Side-chain swaps in a minibinder against an XRE family regulator

The target is an XRE family transcriptional regulator from Chroococcales.

Target sequence: MSDFEKSNSNIFADLGDPEAEQTLVRAQILSRIIDIVNERNFTEAETAETLGISKLEASQLIKGKLSQFSLEDLFHILNALDKDVEIILKPKVDAQVAKIRVLIEL

Starting binder sequence: SWMIRRTIRLNKIAVRKFKAVIKEQKAKVDAQADSMERNGDTSPAAKRKLKGLKEDLRTLMILLDLLQEKLAINQIKLFIDENQ

All structures and binding effects described here are computed predictions rather than measurements.

Does L63H weaken the interaction between the starting binder and the target? Yes, the predicted interaction is far weaker. L63, in the binder's second helix, rests against the target's F12 and A27. Histidine meets target T23 and L24 instead, and contacts rearrange elsewhere, with binder E55 losing its salt bridge to target R32. A polar ring probably suits this greasy patch poorly. The starting design remains the running best.

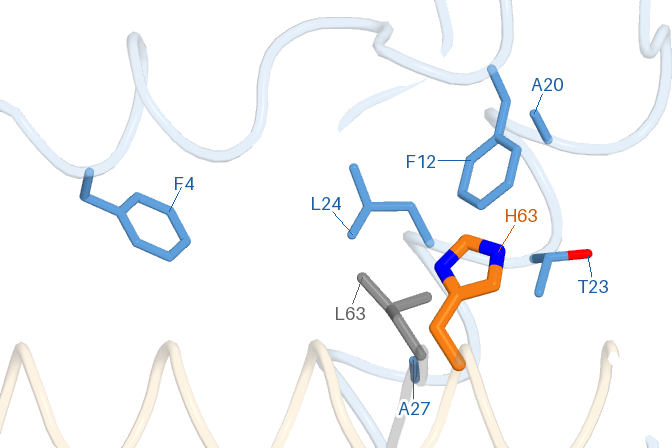
L63H near target F12, T23, L24 and A27, with the old side chain in gray, the new one in orange and target residues in blue. Throughout, dashed lines are the polar contacts of just the one model drawn; only those that persist from model to model count as bonds in the text.

Does L63G together with F79A help or hurt? It hurts predicted binding badly. Glycine at 63 only grazes target F12 and no longer reaches A27, while binder position 79 has no lasting target contact with either side chain. Losing the leucine is the likelier cause, since glycine leaves a gap and tends to destabilise helices, but the paired swaps cannot be separated. Neither is kept.

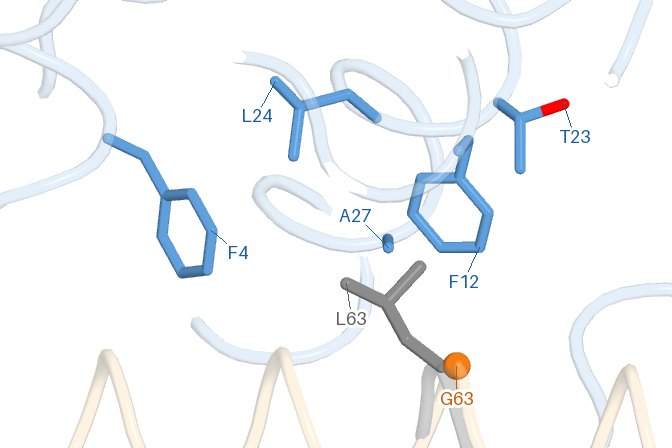
L63G with target F4, F12, T23, L24 and A27.

Does the E55D variant hold on to the target more tightly? Seemingly not; its modelled grip stays similar. In the binder's second helix, E55 forms a salt bridge with target R32 but also lies near the negative D35. The shorter aspartate gives up R32, keeps a backbone hydrogen bond to target S31 and is still close to D35. This suggests that the salt bridge is worth little here. The running best keeps E55.

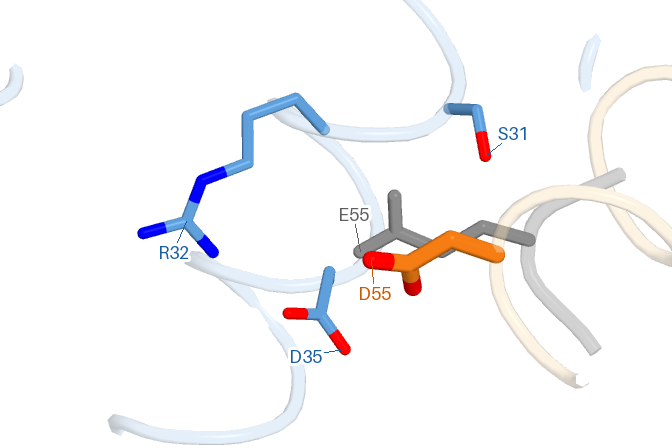
E55D beside target S31, R32 and D35.

How does I62L alter the way the binder recognises the target? Predicted recognition worsens sharply, and the swap is dropped. The binder's I62 nestles among target A27, L30, S31 and L66. Leucine keeps L30 and S31 and reaches G64, but leaves the target's A27 and L66. These side chains match in size and differ in where they branch, so the site appears to select for shape as well as greasiness.

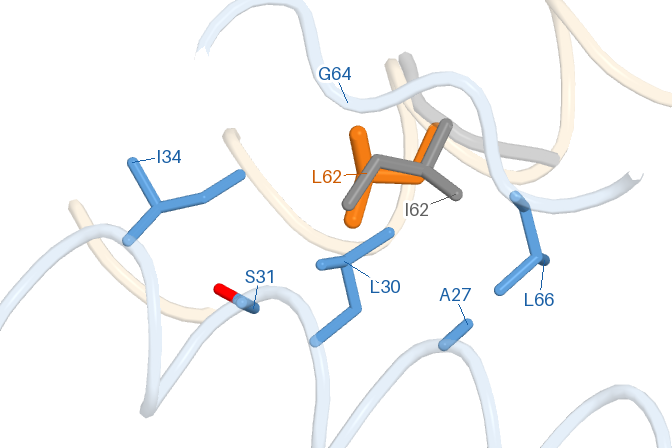
I62L among target A27, L30, S31, G64 and L66.

Does R58L weaken the interaction? Yes, the computed interaction weakens greatly. The binder's R58 lies along target S31 and I34 and ends in a salt bridge with D35, whereas leucine makes no lasting contact with the target. It probably lacks the reach and the positive tip that this surface calls for, and R58 stays.

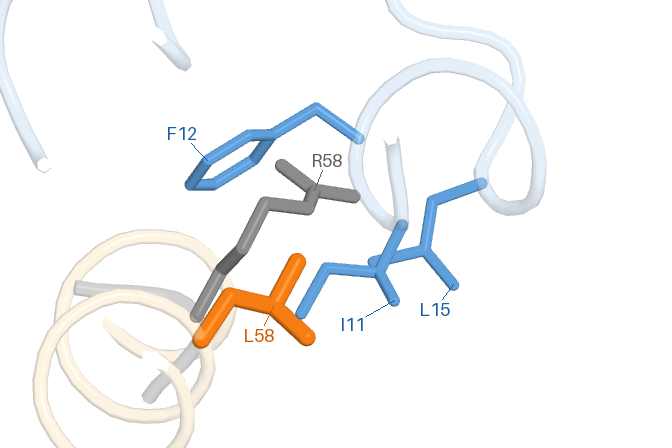
R58L, with the old binder laid onto the new pose and target I11, F12 and L15 drawn.

Does combining R58E with L60I help or hurt? It hurts, according to the prediction. Glutamate at 58 still touches target S31 but loses I34 and the salt bridge with D35. Isoleucine at 60 meets target F4 just as leucine does. The charge reversal is the more obvious suspect, although this variant does not isolate it. Both swaps are set aside.

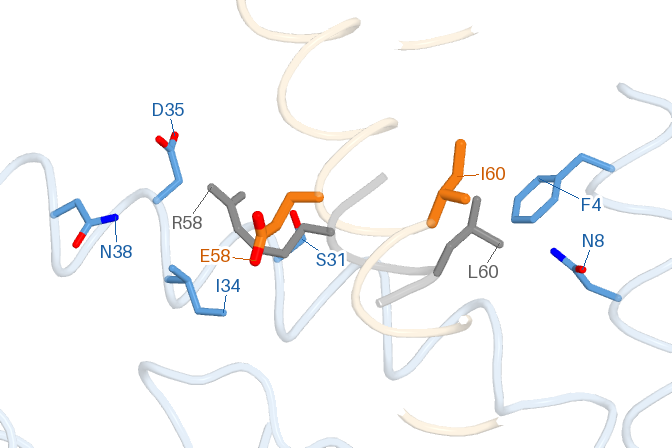
R58E and L60I with target F4, S31, I34 and D35.

Does the L66V variant hold on to the target more tightly? Seemingly not; its predicted grip loosens. The binder's L66 leans on target S67, while valine meets the target's F12 and L66. Contacts also shift along the binder's first helix, and binder T59 leaves target F4. The shorter, beta-branched side chain may seat the helices less comfortably, though the contacts give no clear explanation. Leucine stays.

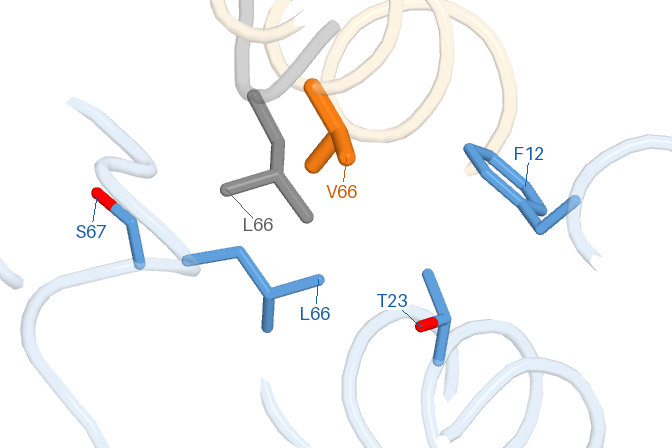
The binder's L66V swap beside target F12, T23, L66 and S67.

How does R58A alter recognition of the target? Computed recognition becomes far worse. Alanine cannot reproduce arginine's long contact with target S31 and I34 or its salt bridge with D35. The variant cannot be placed reliably on the target, so its own contacts are unknown, but the result agrees with the other replacements of R58. The starting design is still the running best.

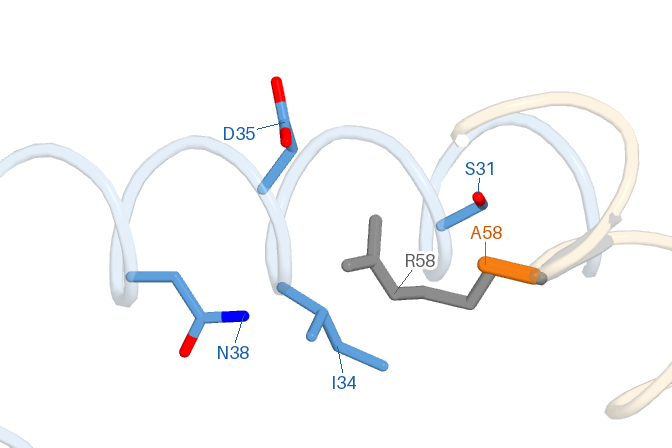
The R58A variant laid onto the earlier design's pose, with target S31, I34, D35 and N38.

Do G52Q and K70R weaken the interaction? No, the predicted interaction tightens, and this variant becomes the running best. Neither original residue, both in the binder's second helix, is in regular contact with the target. Now Q52 brushes target L106, and R70 lies against target D17 and forms a salt bridge with it. Arginine's broad charged tip may reach that acid more readily, and glutamine may steady the helix better than glycine. Neither swap can take sole credit.

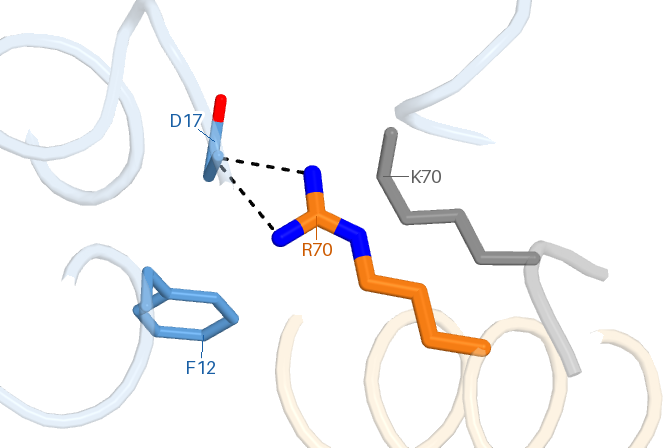
K70R beside target F12 and D17.

Does K17R help or hurt? Neither, as far as the prediction goes. K17, in the binder's first helix, has no settled contact with the target in this design, and arginine only skims target I11. Keeping the same charge at the edge of the interface seems to change little. The swap is not carried forward.

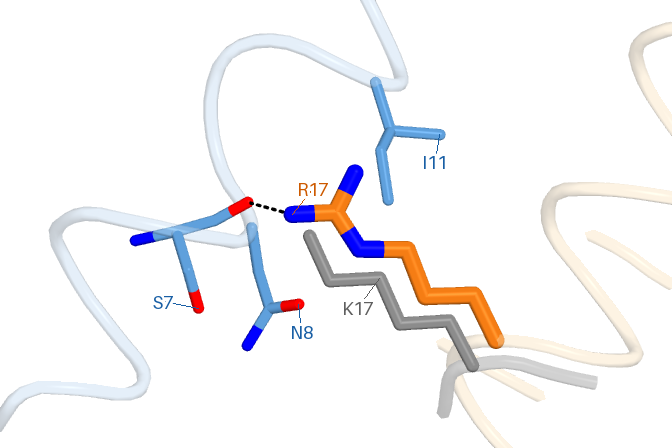
K17R near target S7, N8 and I11.

Does the V21A variant hold on to the target more tightly? Seemingly not; its computed grip is much the same. Neither valine nor alanine at this first-helix position engages the target consistently here. Elsewhere, binder F18 gains contact with target F12, while binder E55 and R70 lose some packing, changes that may offset one another. V21 stays.

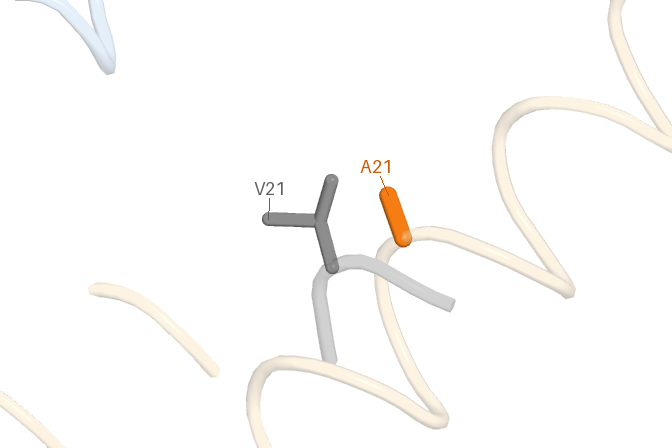
V21A, with no target residue close enough to be drawn.

How do D65E and E69M alter the way the binder recognises the target? Modelled recognition worsens greatly, and neither is kept. Glutamate at 65 preserves the salt bridge with target K65, while methionine at 69 replaces a hydrogen bond to target S67 with simple packing. Binder F18, E55 and R70 also lose some contact. The missing hydrogen bond could be responsible, as could a poorer fit of the longer acid at 65.

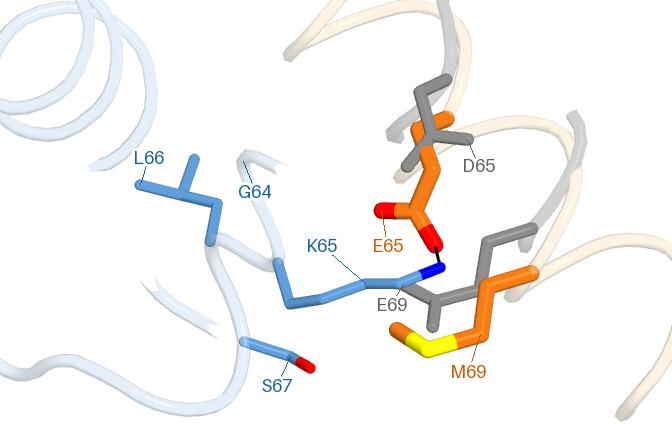
D65E and E69M beside target G64, K65, L66 and S67.

Does E55L weaken the interaction between binder and target? No, the interaction is predicted to tighten, and E55L joins the running best. Leucine gives up the salt bridge and hydrogen bond to target R32, but still lies against S31 and R32, keeps the backbone hydrogen bond to S31 and reaches target I104. Binder Q52 also settles against target L106. The gain probably comes from adding nonpolar contact while removing a negative charge beside target D35, which aspartate at this position does not do.

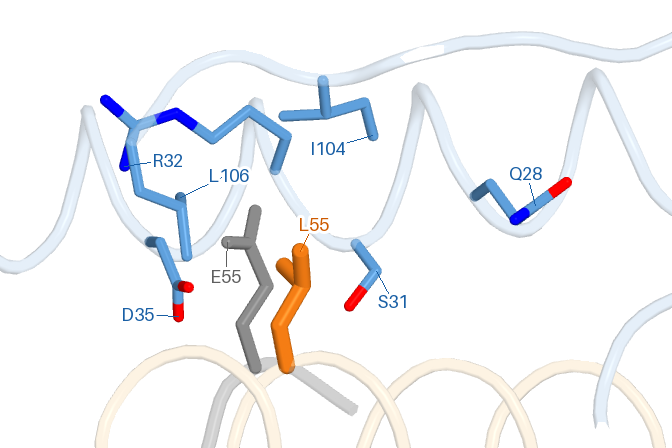
E55L among target S31, R32, D35, I104 and L106.

Does pairing L60R with L67F help or hurt? Neither; expected binding is about the same. Arginine at 60 maintains leucine's contact with target F4, presumably through its hydrocarbon stem. Phenylalanine at 67 retains target F12 and adds L15, and binder K17 gains a salt bridge with target D14. The added contacts bring no clear benefit, though opposing effects of the swaps could be hidden. The running best is unchanged.

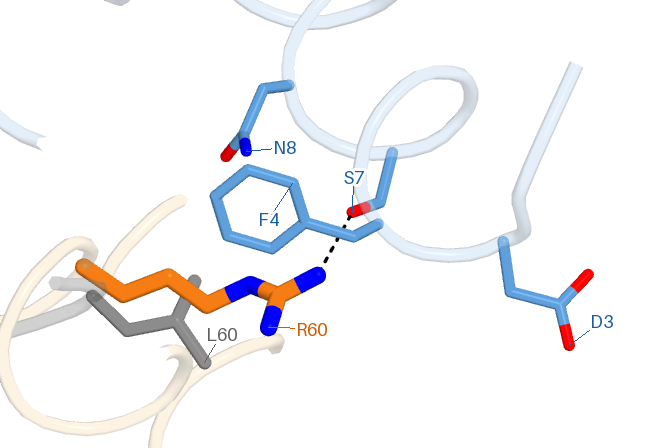
L60R near target D3, F4, S7 and N8.

Does the K17R variant hold on more tightly now that L55 is present? Seemingly not; its predicted grip stays similar. In this running best, K17 rests against target I11, which arginine touches only lightly, while binder N11 picks up contact with target L15. These look like minor adjustments at the rim, and lysine is retained.

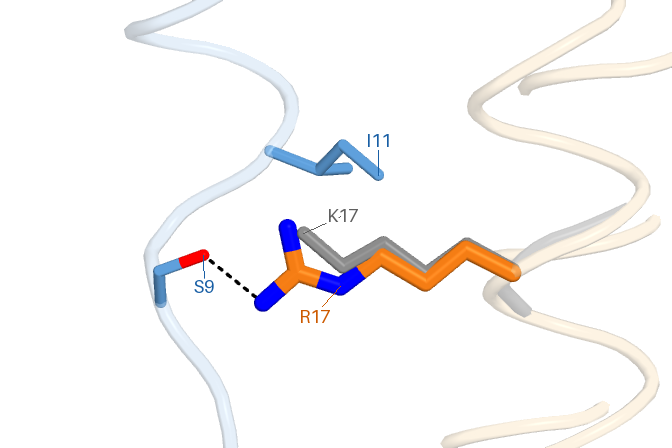
K17R beside target S9 and I11.

How does L67A alter recognition of the target? Predicted recognition improves, making this the running best. Alanine still touches target F12, and the binder's first helix gains contacts: I13 with target L15, A14 with target F12, and V21 with target I11. Trimming a side chain on the second helix plausibly lets the first sit closer to this hydrophobic patch. Bulk at 67 is not necessarily harmful, however, since phenylalanine is tolerated alongside L60R.

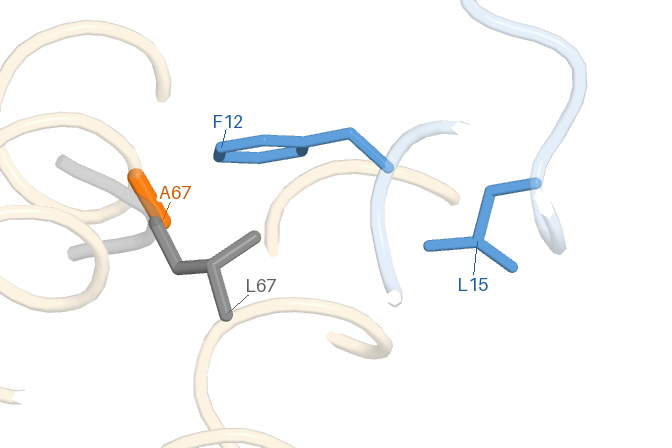
L67A beside target F12 and L15.

Do K17R and R70K together weaken the interaction? No, the computed interaction is essentially unaffected. R17 keeps the contact with target I11 and adds a hydrogen bond to S9 and a salt bridge with D14. Lysine at 70 loses the salt bridge with target D17, only grazing that residue and F12. A gain at one position may cancel a loss at the other, and neither swap is kept.

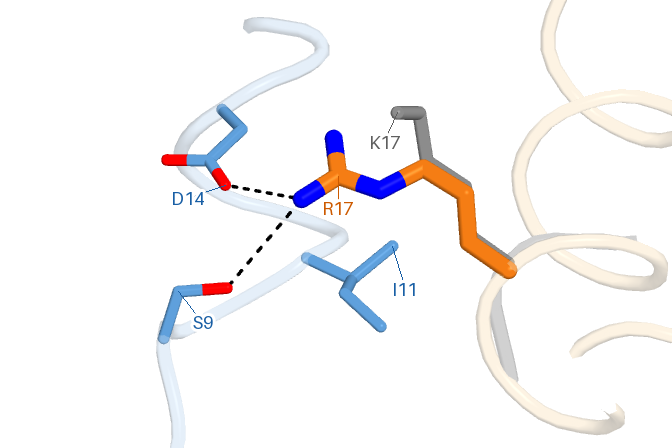
K17R with target S9, I11 and D14.

The best design overall carries G52Q, E55L, L67A and K70R, and is predicted to bind far better than the start, with a confidently modelled interface.

Final binder sequence: SWMIRRTIRLNKIAVRKFKAVIKEQKAKVDAQADSMERNGDTSPAAKRKLKQLKLDLRTLMILLDLAQERLAINQIKLFIDENQ

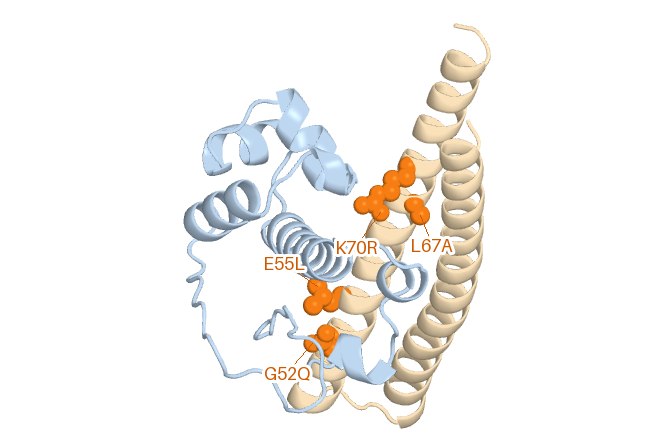
The whole final complex, with the target in pale blue, the binder in pale orange and the side chains that differ from the start as orange spheres.

What does this target want from a binder? The predictions favor an interface carried by the binder's second helix. At its centre are arginine at 58, pairing with target D35; isoleucine at 62, fitting among target A27, L30, S31 and L66; and leucine at 63, covering target F12 and A27. Binder T59 hydrogen-bonds to target S31 in the same region, although no variant tests it.

Around that centre, the predictions favor nonpolar leucine over an acid at binder position 55, leucine over valine at 66, and a small alanine at 67, with the first helix lying against target I11, F12 and L15. At the edges they favor binder Q52 and R70, facing target L106 and D17, and binder D65 and E69, facing target K65 and S67. The evidence for these edge residues comes only from paired swaps.

The changes to avoid, on these predictions, are replacing R58, altering the branching at 62, putting histidine or probably glycine at 63, and combining D65E with E69M. The swaps tried at binder positions 17 and 21 make little difference. A new contact or salt bridge does not by itself promise tighter predicted binding, which seems to depend on how well each side chain's shape and charge suit all its neighbours.